# Nanobody design against a Bacteroidales restriction endonuclease subunit S

Target, restriction endonuclease subunit S from Bacteroidales: MPINQNLEAMAKQLYDYWFVQFDFPNEEGKPYKSSGGEMVWNEKLKRKIPNEWDNCKLKDFINLFDSKRIPLSSKDREERKGNYPYYGATGIMDYVNEYIFDGDYILLAEDGSTSDSKGFPIVQYIWGKNWVNNHAHIILPKNEQYLMFTYQMLRSIPAKQIETGSIQKKISQENLCEYNMVLPNSILIEKYESIISPLWEKRKLCIEEINALIKQRDELLPLLMNGQASVNSDLSTLFNPLCC

Starting nanobody, numbered sequentially along the chain: DVQLVESGGGLVNPGGSLRLSCAASGRIPSTLPMGWFRQAPGKEREFVVAISYGGRTKDAVSLEGRFTISRDNAKNTVYLQINSLRPEDTAVYYCASLRSFRYGRGDQEELVEYWGQGTLVTVSS

Folding the sequences together gives this model.
């Protein structure tokens, strides 16, 4: 578990350093803003950004796949039990025998809990074959090579800037699409992706291996507990790491 | 199947005006800067003007004031208004999509990712 948590933290830390603190490497390899790099006022963003950066509306940077969402009631899911994750706004709610999506996607909570404890949207990165309900927006960047940048960028948006409602808060498609994002030059986004995407692919493989081992443990534990009435066995030997 | 398609070239009299258009199709992201270059007969291609998604522009110093760029992000289309046309403006005008802007000194052509095929502007007497 520590290696995949470290990879997630590194991806976030690099994103924040480069794109929030503006200390990406300049032409001399030094931190741009901290080395006196030019920062210019951007009227749409109402803030200073690096001189060669821009703004854009999120609708011109991402695609939404919300029209493909299908909610299933608890009763519907009982009739469709299987091995494919059924995603809600904040995580896996169940497992079903069919999928709607096959590939890497970003989910952003639409309603229910619209923000985390720090006031940012609840964002999930999913891969493989999945079903998604109607409580999460389903997002890809228009340039699918920008998945990791987009994942972190969406996590950096203050939720209050894209929420609607006072009591029942919601992040509507309209508010999401009309949001003005900071747009770094494409060369820097590509550099970020070149560093993080390989590490993220390793993280995905590690998670899949851990899930496979957990499934083996869960299938074996009832058999061992049923036969354990007269013998005390060392379960650590059966579940020693097979990673390597 | 990535295409930049210029239009609006033609023959004009000195002192006239012309508006060039460039429509991007295929996978050219609408968030990229776009610009115009030109190549007069017997000369090297030179930078004219570029515009970012957000509308910030950079002009070649020698052409300042006569060339106005604009864009429509919804159509992924850029326009070049050329006023007070002179015979030395006779050139093939190329639309370009750029990876980045440079606002300091430097050759903008090194940043071009996609080129159009060009449209001829001829200024006659």
């Amino acid at each position: 578990m520590p290696i995949n948590q470290n990879l997630e933290a590194m991806a976030k830390q690099l994103y924040d350093y480069w794109f929030v603190q503006f200390d990406f490497p300049n032409e001399e390899g030094k931190p741009y803003k901290s080395s006196g790099g030019e920062m210019v006022w951007n009227e749409k963003l109402k803030r200073k950004i690096p001189n060669e950066w821009d703004n854009c509306k999120l609708k011109d940077f991402i695609n939404l796949f919300d029209s493909k969402r299908i909610p299933l009631s608890s009763k519907d899911r009982e009739e469709r039990k299987g091995n494919y994750p059924y995603y809600g706004a904040t995580g896996i709610m169940d497992y079903v025998n069919e999928y709607i999506f096959d590939g890497d996607y970003i989910l952003l909570a639409e309603d229910g809990s619209t923000s985390d404890s720090k006031g940012f949207p609840i964002v999930q990165y999913i891969w493989g074959k999945n079903w998604v309900n109607n409580h999460a927006h389903i997002i890809l960047p228009k340039n699918e090579q920008y998945l990791m940048f987009t994942y972190q960028m969406l996590r950096s948006i203050p939720a209050k800037q894209i929420e609607t409602g006072s009591i029942q808060k919601k992040i509507s498609q309209e508010n999401l699409c009309e949001y003005n994002m900071v747009l770094p030059n494409s060369i820097l986004i590509e550099k970020y992706e070149s560093i993080i995407s390989p590490l993220w692919e390793k993280r995905k493989l590690c998670i899949e291996e851990i899930n496979a081992l957990i499934k083996q443990r869960d299938e074996l534990l009832p058999l061992l507990m049923n036969g354990q009435a007269s013998v005390n066995s060392d379960l650590s030997t059966l579940f020693n790491p097979l990673c390597c | 199947d990535v295409q930049l398609v210029e239009s609006g070239g033609g023959l004009v009299n000195p002192g006239g005006s012309l508006r060039l258009s460039c429509a991007a199709s295929g996978r050219i992201p609408s968030t990229l800067p776009m610009g115009w270059f030109r190549q007069a007969p017997g000369k090297e291609r030179e930078f004219v003007v570029a515009i970012s998604y957000g509308g910030r522009t950079k002009d070649a110093v020698s052409l300042e004031g006569r060339f106005t760029i604009s864009r429509d992000n919804a159509k992924n289309t850029v326009y070049l208004q050329i006023n007070s046309l002179r015979p030395e403006d006779t050139a093939v005008y190329y639309c370009a999509s750029l990876r980045s802007f440079r606002y300091g000194r430097g050759d903008q052509e090194e940043l071009v990712e996609y080129w159009g095929q060009g449209t001829l502007v001829t200024v006659s007497s």

All structures and effects on binding are determined computationally, not by experiment.

## 1. G54→S/Y103→K

In the binder, G54→S/Y103→K is predicted to be roughly affinity-neutral. In CDR2, S54 keeps the backbone hydrogen bond to target D54 and adds one through its hydroxyl. In CDR3, Y103 rests against target N51 and E52, whereas lysine only grazes E52. Binder R56 also trades its hydrogen bond with the target N51 side chain for one with the W53 backbone. Gains and losses may cancel, and the starting design remains the current lead.

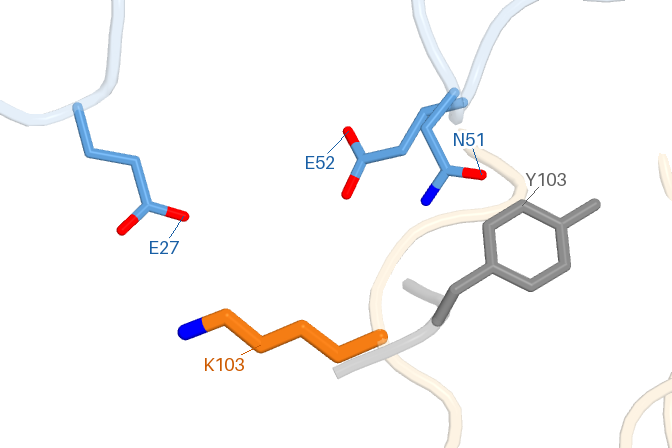
Y103→K beside target E27, N51 and E52, with the old side chain gray, the new one orange and target residues blue. In every panel, a dashed line is a polar contact in that particular model; the description keeps to bonds found in a majority of the models.

## 2. S52→E/Y53→L

The sequence containing S52→E/Y53→L is predicted to bind far more loosely and is dropped. In the current lead's CDR2, S52 and the Y53 backbone hydrogen-bond to target D54. The tyrosine lies against target N55, C56 and D60 and hydrogen-bonds to D60 and the K57 backbone. The mutant cannot be placed reliably, but glutamate plausibly repels target D54, and leucine lacks both ring and hydroxyl.

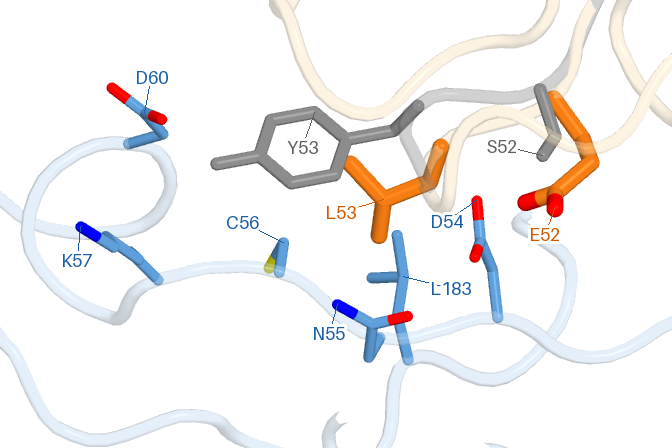
S52→E/Y53→L laid onto the current lead's pose, with target D54, N55, C56, K57, D60 and L183.

## 3. Y53→L/S100→Y

The Y53→L/S100→Y mutant is modelled to bind far less tightly than the current lead, which stays. Binder S100 in CDR3 only brushes target N185 and I187, and without a dependable pose its replacement's contacts are unknown. Y53→L is shared with the previous mutant, making it the likelier cause, though it is not tested alone.

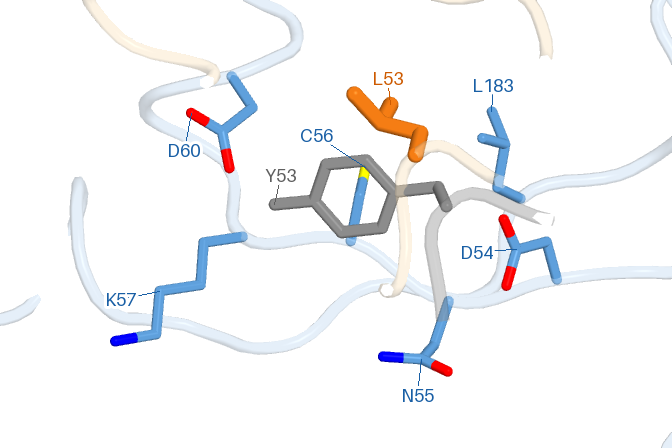
Y53→L with target D54, N55, C56, K57, D60 and L183.

## 4. S52→R/R102→T

Set against the current lead, S52→R/R102→T shows inferior predicted binding and is not kept. Binder R52 reaches the backbone of target N51 and W53 with hydrogen bonds, but only leans on D54, where serine forms a hydrogen bond. In CDR3, T102 turns a marginal contact with target E52 into a hydrogen bond. The new bonds apparently fail to compensate, perhaps because a small hydroxyl fits beside target D54 better than a long, flexible side chain.

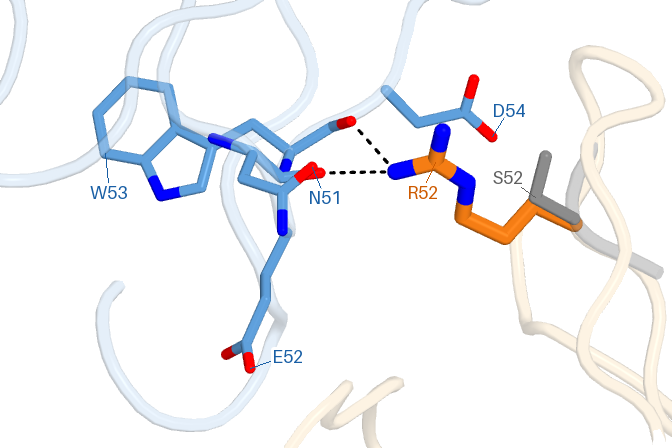
S52→R with target N51, E52, W53 and D54.

## 5. T31→I/S100→I/G106→P

T31→I/S100→I/G106→P is computed to be affinity-enhancing and becomes the current lead. In CDR1, I31 keeps threonine's contacts with target C56, D60 and L183 and also reaches F61. Binder I100 settles against target N185 and I187, which serine hardly meets. Position 106 makes no lasting contact before or after, though proline may stiffen CDR3.

Elsewhere, binder R102 gains packing and a salt bridge with target E52, while binder R99 loses contact with target I187. Better coverage of nonpolar surface is a reasonable explanation, but the three changes share the credit.

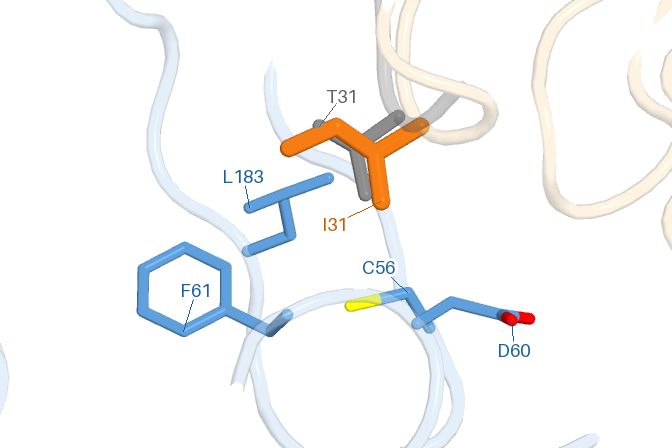
T31→I with target C56, D60, F61 and L183.

## 6. Y53→F/F101→Y

With Y53→F/F101→Y, the binder is expected to hold the target much more loosely, so the current lead stands. F53 retains the backbone bond to target D54 and packing against C56 and D60, but loses the N55 contact and the hydrogen bonds to K57 and D60. Binder residue 101 skims target E52 either way. Binder I31 leaves target C56, while binder P29 and R99 pick up target N143 and I187, respectively. The missing hydroxyl at 53 is the most plausible cause.

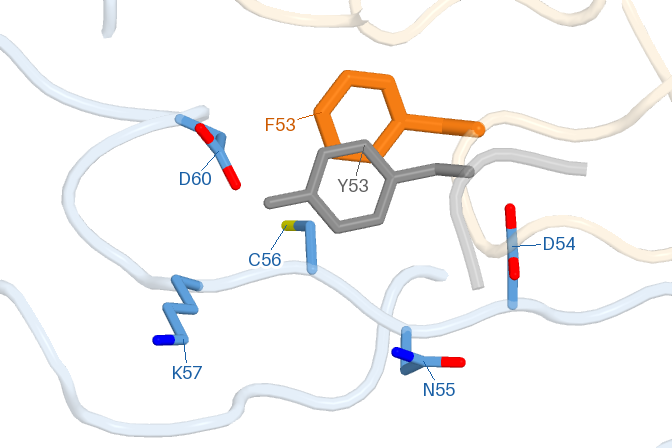
Y53→F with target D54, N55, C56, K57 and D60.

## 7. Y53→W/R99→G

The complex with Y53→W/R99→G is predicted to be far less tight than the current lead's, and the mutant is discarded. Binder W53 still hydrogen-bonds to target D60 but misses N55 and the K57 backbone. In CDR3, G99 preserves the backbone bond to target S186 but gives up arginine's salt bridge with E190. Binder I31 again loses target C56. Both changes remove polar interactions, so either could be responsible.

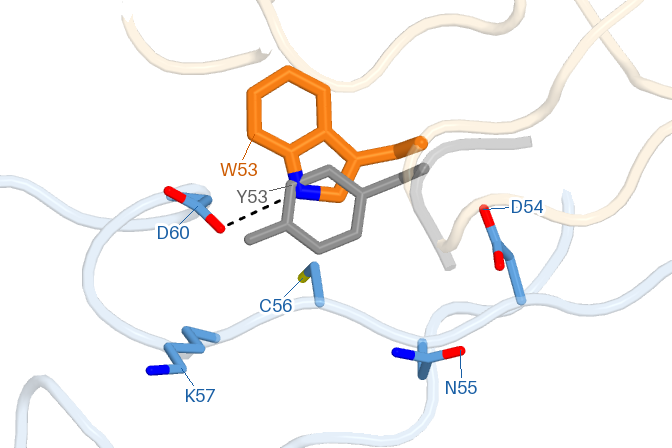
Y53→W with target D54, N55, C56, K57 and D60.

## 8. I31→L/Y53→W/R99→L

Compared with the current lead, I31→L/Y53→W/R99→L has far inferior computed binding and is set aside. Binder L31 touches the same residues as isoleucine. Binder W53 lies against target C56 and D60 with neither of tyrosine's side-chain hydrogen bonds. Binder L99 gains contact with target I187 but cannot pair with E190. Nonpolar packing seems a poor substitute for these polar links.

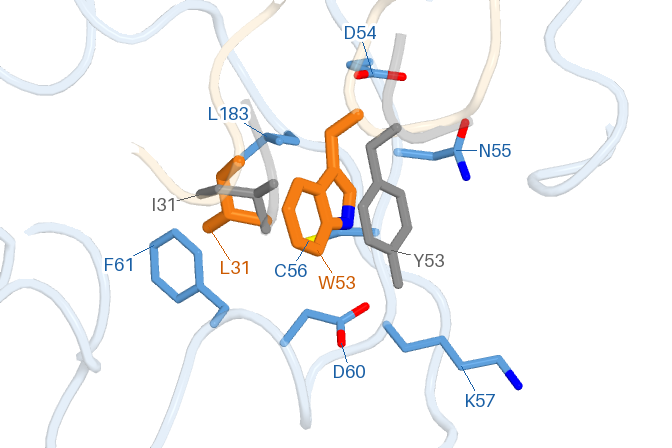
I31→L/Y53→W with target D54, N55, C56, K57, D60, F61 and L183.

## 9. Y53→S/F101→R/R102→Y

Y53→S/F101→R/R102→Y is predicted to be strongly affinity-reducing and is not carried forward. No trustworthy pose emerges. Serine has a hydroxyl but is probably too short to reach target K57 and D60 as tyrosine does. Replacing binder R102 also removes the charge that pairs with target E52, and the effect of the change at 101 cannot be separated.

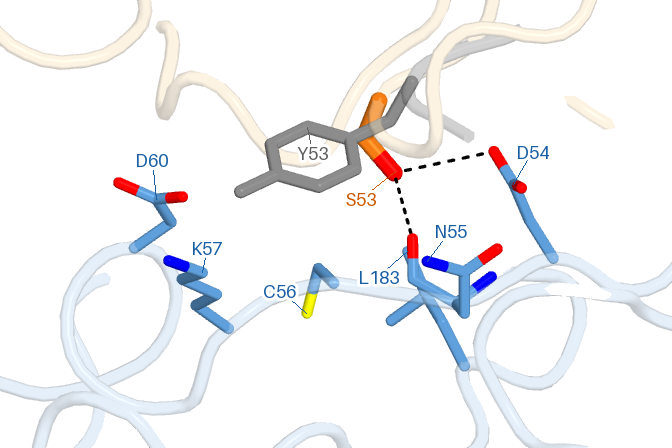
Y53→S with target D54, N55, C56, K57, D60 and L183.

## 10. I31→V/G54→E/R56→Y

The sequence carrying I31→V/G54→E/R56→Y is modelled to bind far more loosely, leaving the current lead in place. Its position on the target is uncertain, so only the old contacts offer clues. Glutamate would put a negative charge beside target D54, tyrosine may lose the hydrogen bonds from binder R56 to target N51, and valine would cover less of the patch around target F61.

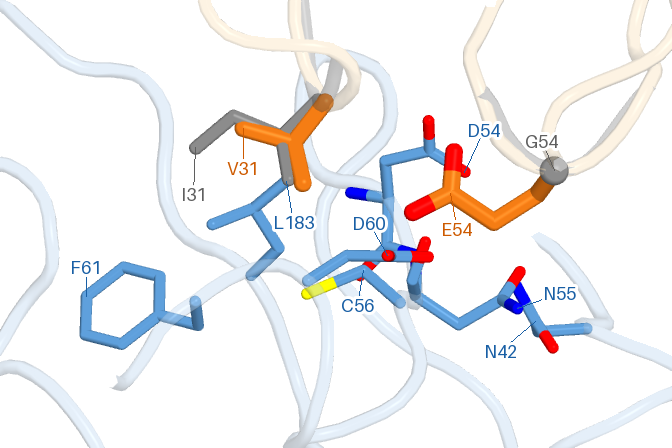
I31→V/G54→E laid onto the current lead's pose, with target N42, D54, N55, C56, D60, F61 and L183.

## 11. L32→N/Y103→P

The L32→N/Y103→P mutant is predicted to bind more tightly than the current lead and replaces it. Binder residue 32 in CDR1 has no stable target contact in either form, and P103 only grazes target N51, against which tyrosine packs. The contacts do not explain the gain. An effect on loop shape or rigidity is possible, from either change.

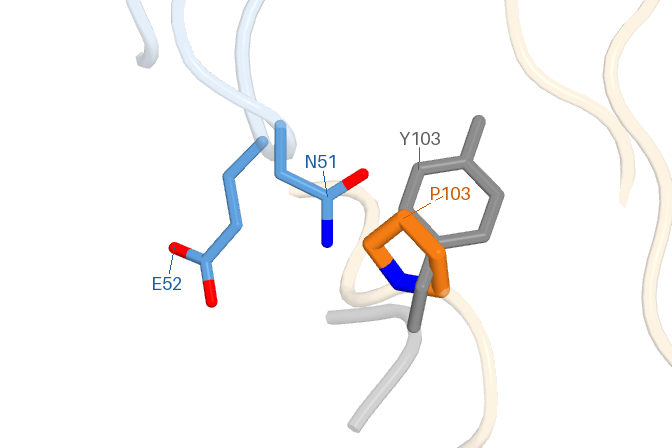
Y103→P with target N51 and E52.

## 12. Y53→G/R99→K

Against the current lead, the modelled binding of Y53→G/R99→K is far inferior, and both changes are dropped. Only the backbone hydrogen bonds survive at these positions, from binder G53 to target D54 and from binder K99 to target S186. Glycine removes everything the tyrosine side chain supplies. Lysine keeps the positive charge yet forms no salt bridge with target E190, suggesting that arginine's reach or geometry matters.

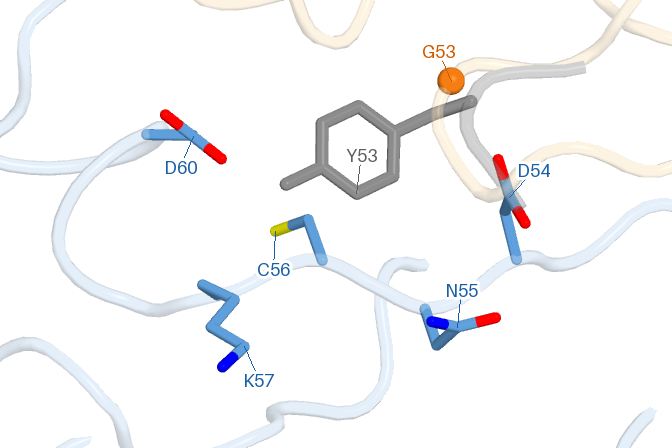
Y53→G with target D54, N55, C56, K57 and D60.

## 13. G54→S/G104→D/D107→Q

G54→S/G104→D/D107→Q is computed to be about affinity-neutral, so the current lead is unchanged. Binder S54 again adds a hydrogen bond to target D54. In CDR3, D104 gains a hydrogen bond to target N51 but sits near the like charge of E38, which may offset it. Binder residue 107 has no persistent contact either way. Serine at 54 appears tolerated in both mutants that carry it, without an evident benefit.

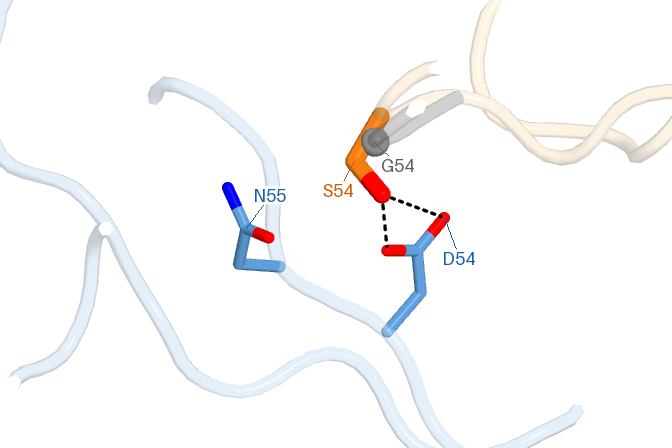
G54→S with target D54 and N55.

## 14. G54→F/R102→F/P103→V

The sequence containing G54→F/R102→F/P103→V is expected to bind much more loosely and is rejected. In the current lead, G54 bonds to target D54 through its backbone, R102 rests on target E52 and P103 brushes target N51. The mutant has no reliable pose. A bulky ring at 54 may crowd the close approach of CDR2, although the CDR3 changes could also contribute.

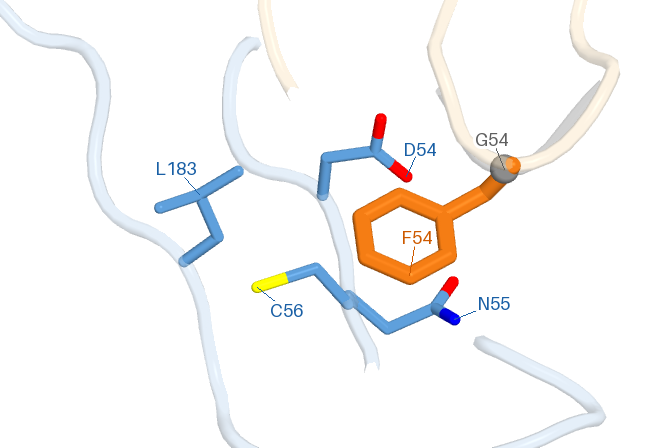
G54→F laid onto the current lead's pose, with target D54, N55, C56 and L183.

## 15. Y53→W/I100→M/R102→I

The complex with Y53→W/I100→M/R102→I is predicted to be less tight than that of the current lead, which is retained. Binder M100 maintains packing against target N185 and I187, as binder I102 does against target E52. Binder W53 hydrogen-bonds to target D60 but again misses N55 and K57, and binder I31 loses contact with target D60. These losses point toward tryptophan, without isolating it.

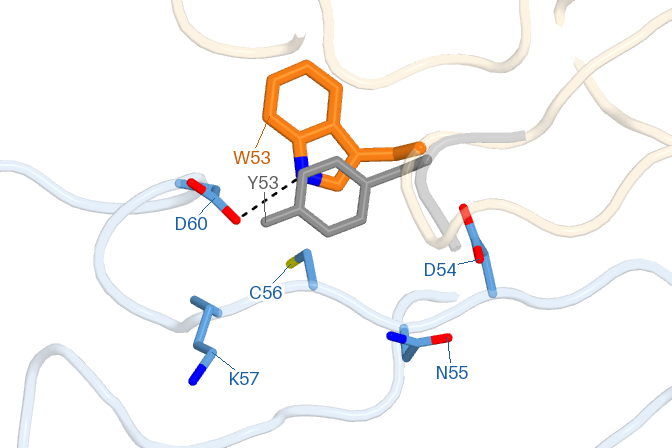
Y53→W with target D54, N55, C56, K57 and D60.

## Final design and what the target wants

The best design is mutant 11, which carries T31→I/L32→N/S100→I/Y103→P/G106→P. Its interface is modelled with confidence, and its predicted binding is far better than the starting design's.

Final sequence: DVQLVESGGGLVNPGGSLRLSCAASGRIPSINPMGWFRQAPGKEREFVVAISYGGRTKDAVSLEGRFTISRDNAKNTVYLQINSLRPEDTAVYYCASLRIFRPGRPDQEELVEYWGQGTLVTVSS

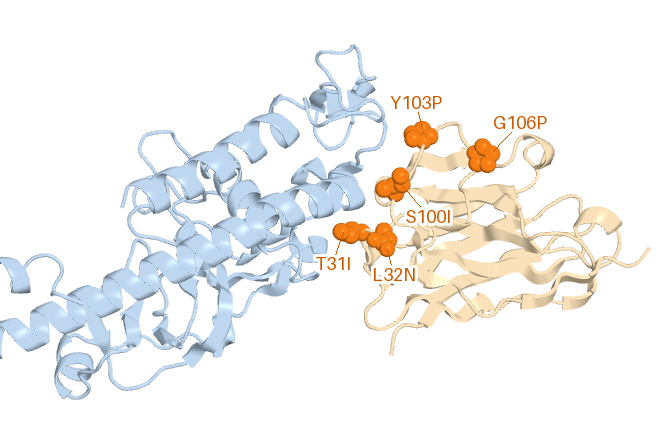
The final complex, with the target pale blue, the binder pale orange and side chains that differ from the start as orange spheres.

The predictions favor a CDR2 built around tyrosine at 53, whose ring and hydroxyl together engage target N55, C56, K57 and D60. Every mutant replacing it fares worse, although each also carries other changes. Beside it, they favor small residues facing target D54, namely serine at 52 and glycine or serine at 54, with binder R56 retained to hydrogen-bond to target N51.

Outside CDR2, the favored design has isoleucine at 31 against target C56, D60, F61 and L183, isoleucine at 100 against target N185 and I187, and arginine at 99 paired with target E190. Binder R102 adds packing against target E52. Asparagine at 32 and prolines at 103 and 106 accompany predicted gains with little or no direct contact. The predictions argue against acidic or bulky residues at binder 52 and 54, and against giving up the Y53 hydroxyl or the R99 salt bridge.